Mutating a minibinder against an ACT domain-containing protein

The target is an ACT domain-containing protein from Gottschalkiaceae bacterium SANA.

Target sequence: MQTIYARLDKGMDSFIRVTSTLRRREFEITGMNLQAVTSGEGSHEMHIQLQGTHPETAERAMQQLEKLVDVTSIQLLKEEV

Starting binder sequence: MSAKEIVRLFVSIAKQLVEDFPDAPDEVIIELLLDMAANALAKGRSEEEARRLLRELVRRLRRAIEEARRS

The predicted pose of the binder on its target:
Amino acid sequence: MQTIYARLDKGMDSFIRVTSTLRRREFEITGMNLQAVTSGEGSHEMHIQLQGTHPETAERAMQQLEKLVDVTSIQLLKEEV
Amino acid sequence: MSAKEIVRLFVSIAKQLVEDFPDAPDEVIIELLLDMAANALAKGRSEEEARRLLRELVRRLRRAIEEARRS
Repeated sequence: MQTIYARLDKGMDSFIRVTSTLRRREFEITGMNLQAVTSGEGSHEMHIQLQGTHPETAERAMQQLEKLVDVTSIQLLKEEV
Repeated sequence: MSAKEIVRLFVSIAKQLVEDFPDAPDEVIIELLLDMAANALAKGRSEEEARRLLRELVRRLRRAIEEARRS
């Protein structure tokens, strides 16, 4: 299981872009959490959990998400459980 | 993931979207989440069973959204 962290700057529009991008690339989402950023209006933090079926699944997902101008601070959170 | 786990995941996402994006139209949320769930619910299942699960998911999503907007 691999978790991607991202900051969403345009609310629902950013969420739609992220999830549409992941769906088009056939990534399997197994978990998701959204939280409003307490210091910033209109910003959200998102954690997406992906089912890893290929070695580079998370890396490819991050490369696609980096193309989105309203999605920032993209990080892979490594979990070895 | 089992069908129950998939339904629970997308119901949870729907509630989060209503809370975080209260102006998002219900049908936008439902359509998006059905698109996201469709392949997972179809995996390893007949077309009839997948269609039944998708109808159940729609009912659960509508209920979850309705409840979230009332609170």

All structures and binding effects here are computed rather than measured, and would need experiments to confirm them.

The starting binder is our reference, the design to beat. Its Gln16 hydrogen-bonds to the backbone of target Met32 and Leu34, while its Phe21 rests against target Gly11, Met12, Leu34 and His44. With p.Gln16Met + p.Phe21Tyr in the binder, would the complex be more or less stable?

Result: Much less stable, by prediction, with no reliable binding pose. Methionine's side chain cannot replace glutamine's hydrogen bonds, and tyrosine adds a hydroxyl to a largely nonpolar site, so either could be responsible.

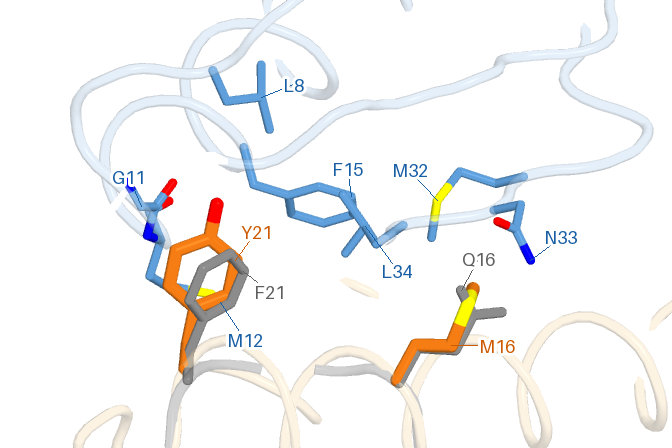
The p.Gln16Met + p.Phe21Tyr candidate is overlaid on the reference pose, with old side chains gray, new ones orange and target residues, including Met12, Met32 and Leu34, blue. Only one of the repeated predictions is pictured each time, with dashes for its possible hydrogen bonds; the description keeps to bonds found in a majority of the models.

Binder Ile13, in the first helix, contacts target Met32. In the second helix, Val28 grazes target Met12 and Ile16, and Asp35 forms a salt bridge with target Arg23. Does p.Ile13Val + p.Val28Ala + p.Asp35Leu help or harm binding?

Result: It harms predicted binding severely, and the candidate cannot be placed with confidence. Smaller hydrophobic side chains and the loss of a charge pair may both contribute.

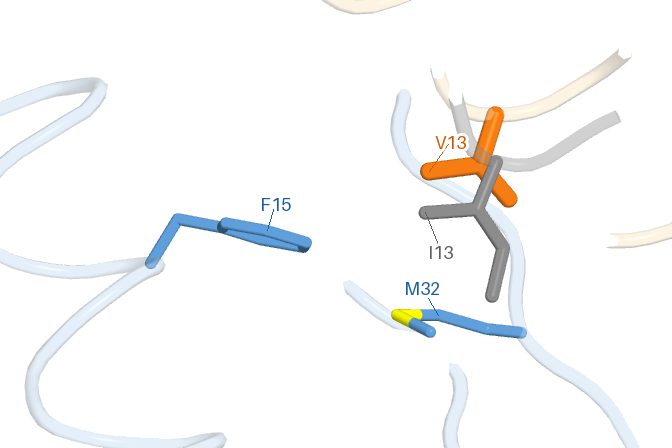
The p.Ile13Val mutation is shown beside target Phe15 and Met32.

Binder Phe21 reaches from the loop after the first helix to target Gly11, Met12, Leu34 and His44. How would p.Phe21Leu alone affect complex formation?

Result: Complex formation is predicted to be strongly disfavoured, and no convincing pose emerges. Leucine is also hydrophobic, so the site probably needs the size and flat shape of the phenyl ring.

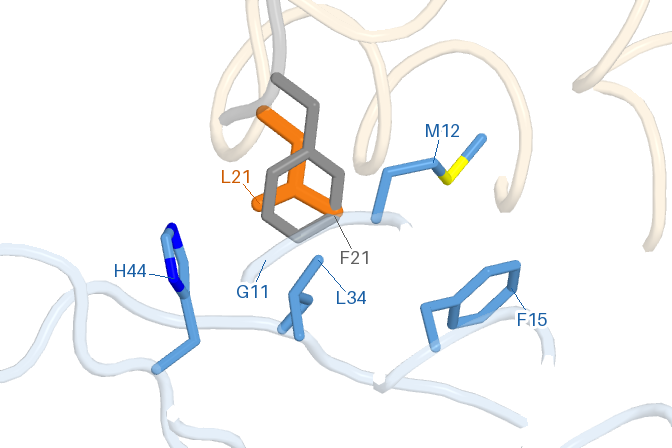
The p.Phe21Leu mutation appears among target Gly11, Met12, Phe15, Leu34 and His44.

The candidate p.Phe21Tyr + p.Ile29Val + p.Lys43Gly alters that same ring, along with binder Ile29, which brushes target Met12, and binder Lys43, which pairs with target Glu28. Does binding go down?

Result: Yes, predicted binding drops sharply, leaving the pose uncertain. Tyrosine may fit the ring's site poorly, though the lost salt bridge and glycine's flexibility are other possible causes.

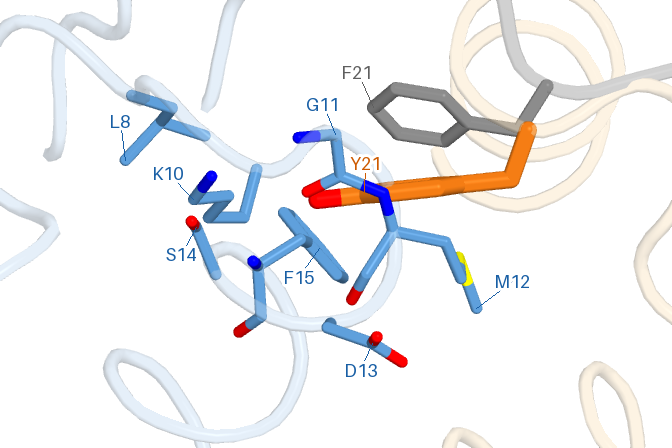
Overlaid on the reference pose, p.Phe21Tyr is shown near target Gly11, Met12 and Phe15.

Binder Leu17 lies against target Met12 and Phe15, sharing that methionine with binder Phe21 and, faintly, Ile29. What is the likely effect of p.Leu17Tyr + p.Phe21Arg + p.Ile29Leu?

Result: A large loss in binding is predicted, without a trustworthy arrangement of the two chains. A hydroxyl and a positive charge plausibly sit badly on this hydrophobic patch.

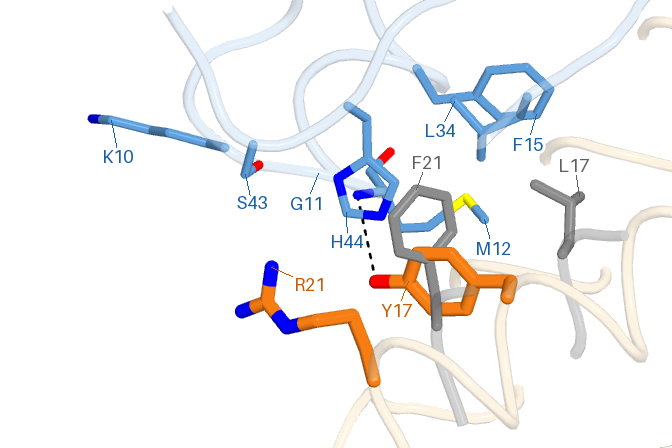
The p.Leu17Tyr + p.Phe21Arg pair is drawn with target Met12, Phe15, Leu34 and His44.

Binder Leu9 covers Thr30 and Gly31 on the target strand that binder Gln16 hydrogen-bonds to, while binder Met36 meets Thr19 on a target helix. Would p.Leu9Met + p.Gln16Ile + p.Met36Trp make the complex more or less stable?

Result: Far less stable, as modelled, and the new contacts cannot be assigned. Isoleucine lacks glutamine's hydrogen-bonding amide, and bulky tryptophan might crowd the target helix.

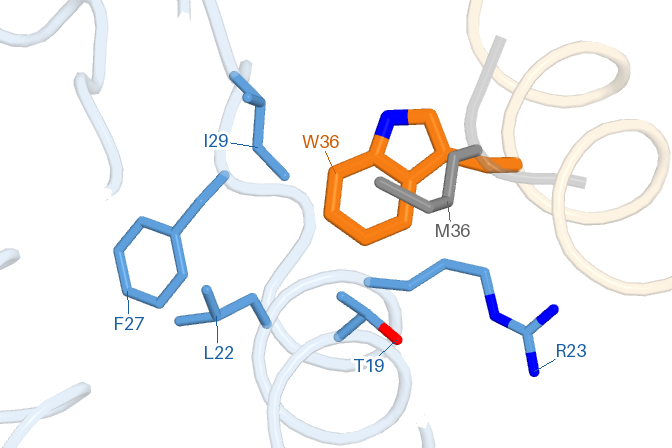
The p.Met36Trp mutation is shown with target Thr19, Leu22, Arg23, Phe27 and Ile29.

Binder Leu9 and Ile13 together span target Thr30 to Met32, and binder Leu32 leans on target Phe15. Does p.Leu9Met + p.Ile13Met + p.Leu32Lys help or harm?

Result: It does great harm to expected binding, and no dependable pose is found. Burying lysine's charge could be costly, and flexible methionines may fit less snugly than the branched residues they replace.

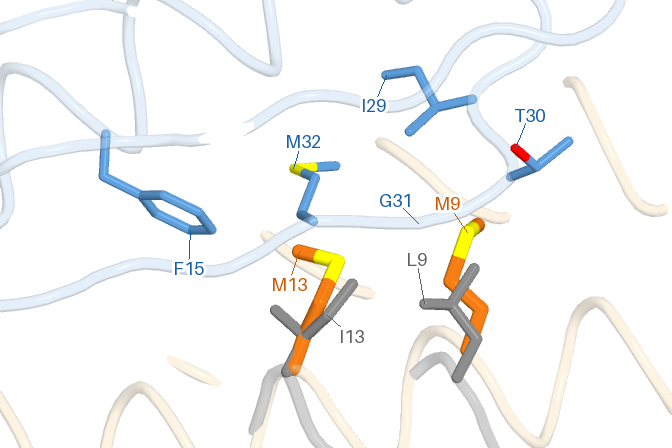
The p.Leu9Met + p.Ile13Met pair appears beside target Phe15 and Ile29 through Met32.

Binder Asp20, at the end of the first helix, touches target Leu34 and His44. Binder Ala24, in the loop, touches target Met12, while binder Asn39 has no consistent partner. What would p.Asp20Ala + p.Ala24Val + p.Asn39Gln do to complex formation?

Result: Complex formation is predicted to be favoured, and this candidate becomes the reference. Ala20 keeps the contact with target Leu34 and hydrogen-bonds through its backbone to target His44. Val24 stays on target Met12, and Gln39 just reaches target Glu26. Removing a charge beside leucine and adding nonpolar surface beside methionine may both help, but their effects cannot be separated.

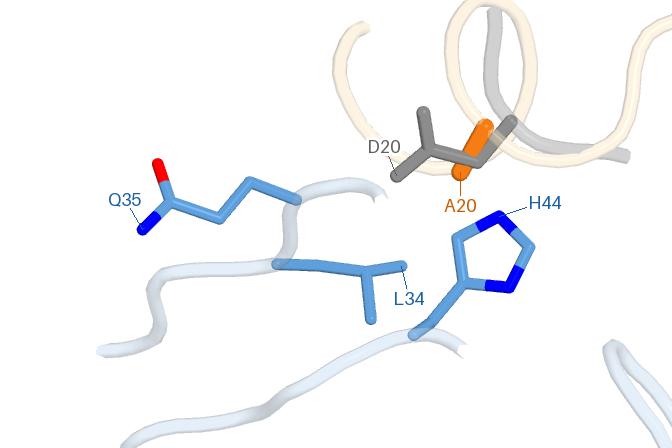
The p.Asp20Ala mutation is drawn with target Leu34, Gln35 and His44.

At the binder's N terminus, Met1 rests on target Thr30. If we introduce p.Met1Ile, does binding go down?

Result: Yes, predicted binding drops, so methionine stays. Ile1 still contacts target Thr30, and the contacts do not explain the loss.

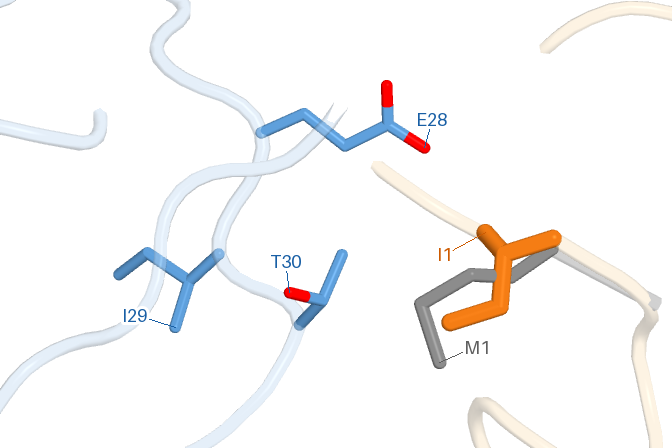
The p.Met1Ile mutation is shown near target Glu28, Ile29 and Thr30.

Binder Phe10 sits in the first helix and makes no lasting contact with the target. What is the likely effect of p.Phe10His?

Result: A gain in binding is predicted, and His10 joins the reference. Histidine makes no lasting contact either, so the interface offers no explanation. An indirect effect on the binder's own structure is possible.

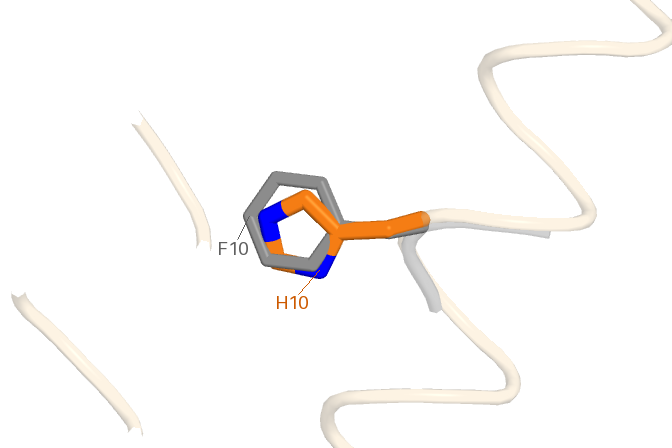
The p.Phe10His mutation is shown with no target residue close enough to draw.

In this reference, binder Ala20 contacts target Leu34, and binder Asp35 only skims target Arg23. Would p.Ala20Val + p.Asp35Glu leave the complex more or less stable?

Result: More stable, by prediction, and both mutations are carried forward. Val20 nestles against target Leu34 and His44, whereas Glu35 has no steady partner on the target. Fuller packing by valine is a plausible reason, although it is not tested alone.

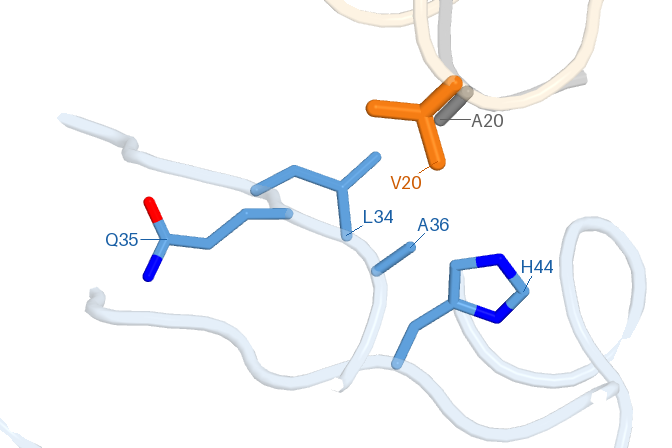
The p.Ala20Val mutation appears with target Leu34, Gln35, Ala36 and His44.

From the binder's second helix, Leu32 contacts target Phe15 and Met36 contacts target Thr19. Does p.Leu32Val + p.Met36Ser help or harm binding?

Result: Neither, really. Predicted binding is about the same, and the reference is kept. Val32 contacts target Ile16 instead, Ser36 lightly touches target Arg23, and the backbone of binder Met1 gains a hydrogen bond to target Glu28. These contacts may offset the ones lost.

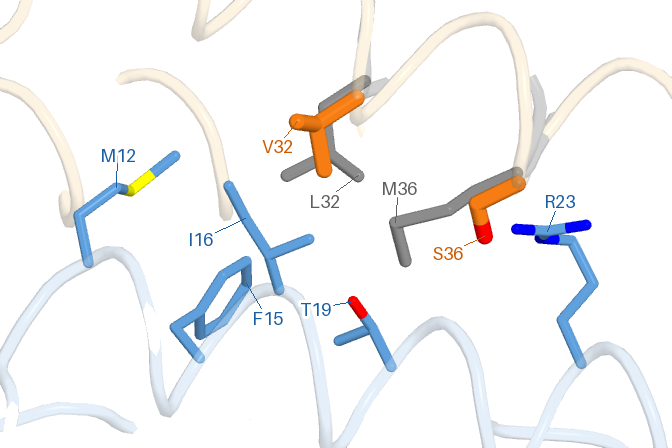
The p.Leu32Val + p.Met36Ser pair is drawn with target Phe15, Ile16, Thr19 and Arg23.

Binder Ile13 now sits against target Phe15 and Met32, with binder Leu17 one turn along on target Met12 and Phe15. How would p.Ile13Val + p.Leu17Tyr affect complex formation?

Result: Complex formation is predicted to be heavily disfavoured, with no credible docked structure. Valine may leave a gap while tyrosine overfills the neighbouring space.

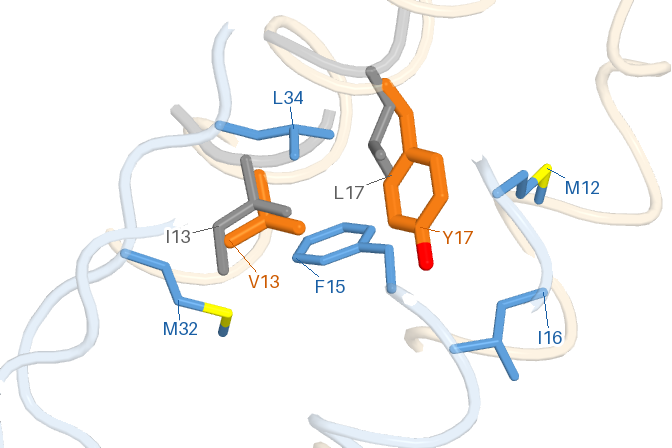
The p.Ile13Val + p.Leu17Tyr pair is shown among target Met12, Phe15, Met32 and Leu34.

Binder Gln16 still bonds to the backbone of target Met32 and Leu34, and binder Phe21 still meets target Gly11, Met12, Leu34 and His44. With p.Gln16Tyr + p.Phe21Val, does binding go down?

Result: Yes, computed binding falls steeply, and the binder's placement is unresolved. The gains made elsewhere apparently cannot cover the joint loss of the amide and the phenyl ring at these positions.

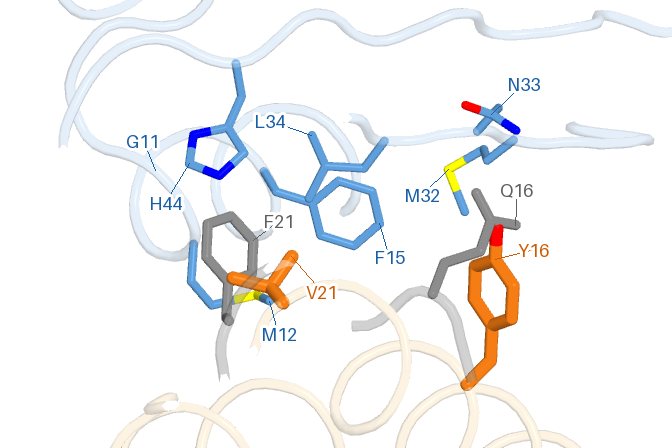
The p.Gln16Tyr + p.Phe21Val pair appears with target Gly11, Met12, Met32, Leu34 and His44.

Binder Leu9 lies across target Ile29, Thr30 and Gly31. What is the likely effect of p.Leu9Tyr?

Result: A loss in binding is expected, so leucine stays. Tyr9 contacts target Ile29, Gly31 and Met32, giving up Thr30. The long, rigid side chain seems to match this stretch of strand less well.

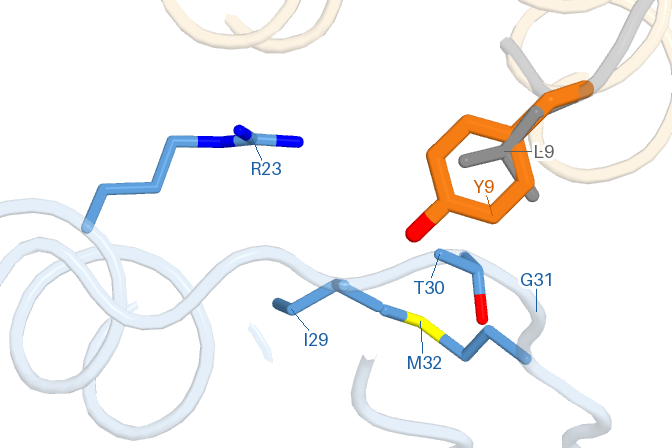
The p.Leu9Tyr mutation is drawn with target Arg23 and Ile29 through Met32.

Binder Leu9 and Gln16 engage that strand through packing and hydrogen bonds respectively, and binder Val24 touches target Met12. Would p.Leu9Pro + p.Gln16Phe + p.Val24Ala give a more or less stable complex?

Result: A far less stable one is predicted, with no well-defined pose. Proline may distort the first helix, phenylalanine cannot supply the amide's hydrogen bonds, and alanine offers less surface for packing.

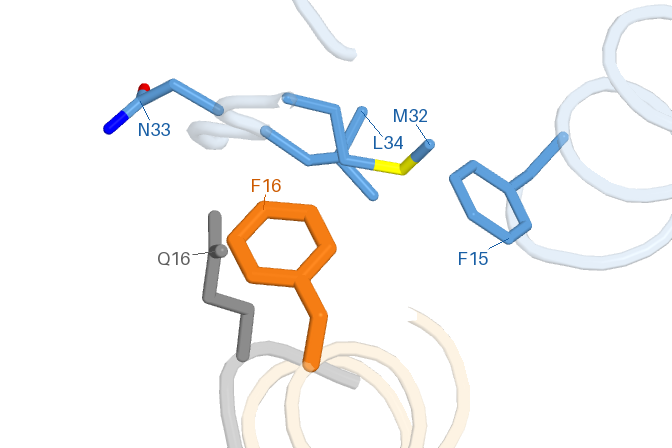
The p.Gln16Phe mutation is shown beside target Phe15, Met32, Asn33 and Leu34.

Binder Ile13 and Leu17 share target Phe15, and also touch target Met32 and Met12 respectively. Does p.Ile13Leu + p.Leu17Phe help or harm?

Result: It harms predicted binding greatly. Leu13 keeps target Met32 but loses Phe15, while Phe17 retains the old contacts and adds target Leu34. Elsewhere, binder Leu9 loses target Thr30, and binder Gln39 gains a hydrogen bond to target Arg23. The altered shapes may shift how the helix sits, at a cost the added contacts do not repay.

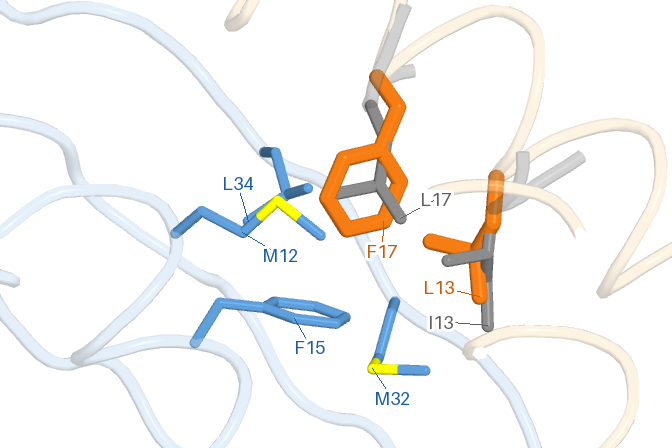
The p.Ile13Leu + p.Leu17Phe pair appears among target Met12, Phe15, Met32 and Leu34.

Binder Met1 touches target Thr30, binder Leu9 covers target Ile29 to Gly31, and binder Val20 meets target Leu34 and His44. What would p.Met1Ser + p.Leu9Thr + p.Val20Ser do to complex formation?

Result: Complex formation is predicted to be disfavoured, and the reference stands. Ser1 hydrogen-bonds to target Glu28, but Thr9 keeps only target Thr30, and Ser20 hardly reaches target Leu34 and His44. Binder Gln39 also loses its packing against target Arg23 and its hydrogen bond to that residue's backbone. The small polar side chains probably give up too much nonpolar contact.

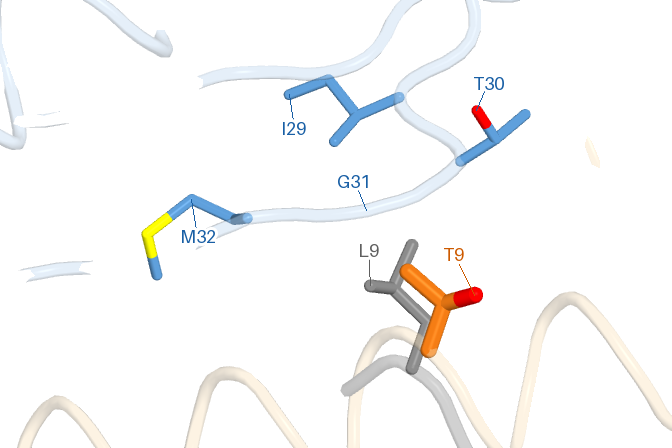
The p.Leu9Thr mutation is drawn with target Ile29, Thr30, Gly31 and Met32.

The best design overall differs from the start by p.Phe10His + p.Asp20Val + p.Ala24Val + p.Asp35Glu + p.Asn39Gln. It is predicted to bind far better than the starting binder, and its interface is modelled with confidence.

Final binder sequence: MSAKEIVRLHVSIAKQLVEVFPDVPDEVIIELLLEMAAQALAKGRSEEEARRLLRELVRRLRRAIEEARRS

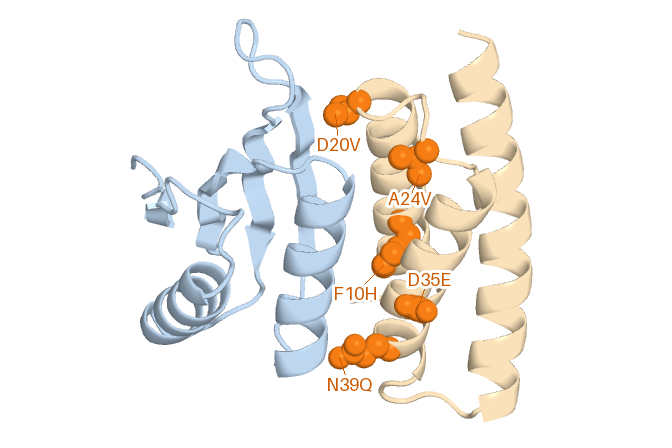
The final complex shows the target in pale blue and the binder in pale orange, with side chains that differ from the start as orange spheres.

Against this target, the predictions favour a closely fitted hydrophobic face on the binder's first helix and the following loop. The clearest preferences are for phenylalanine at binder position 21, against target Gly11, Met12, Leu34 and His44, and for leucine over tyrosine at position 9, along target Ile29 to Gly31. They also favour keeping binder Ile13 and Leu17 around target Phe15, and binder Gln16 for its hydrogen bonds to the strand backbone, although these are only ever mutated alongside other residues.

Compact nonpolar valines are favoured at binder positions 20 and 24, and glutamine at 39 reaches target Arg23, again on evidence from combined mutations. Binder His10 improves predicted binding for no evident reason, and Glu35 is carried along without a demonstrated role. Binder positions 32 and 36 look more forgiving, accepting valine and serine together. The predictions argue against putting charged or small polar side chains on the main hydrophobic contacts, against removing the amide at position 16, and against assuming that one hydrophobic residue can stand in for another.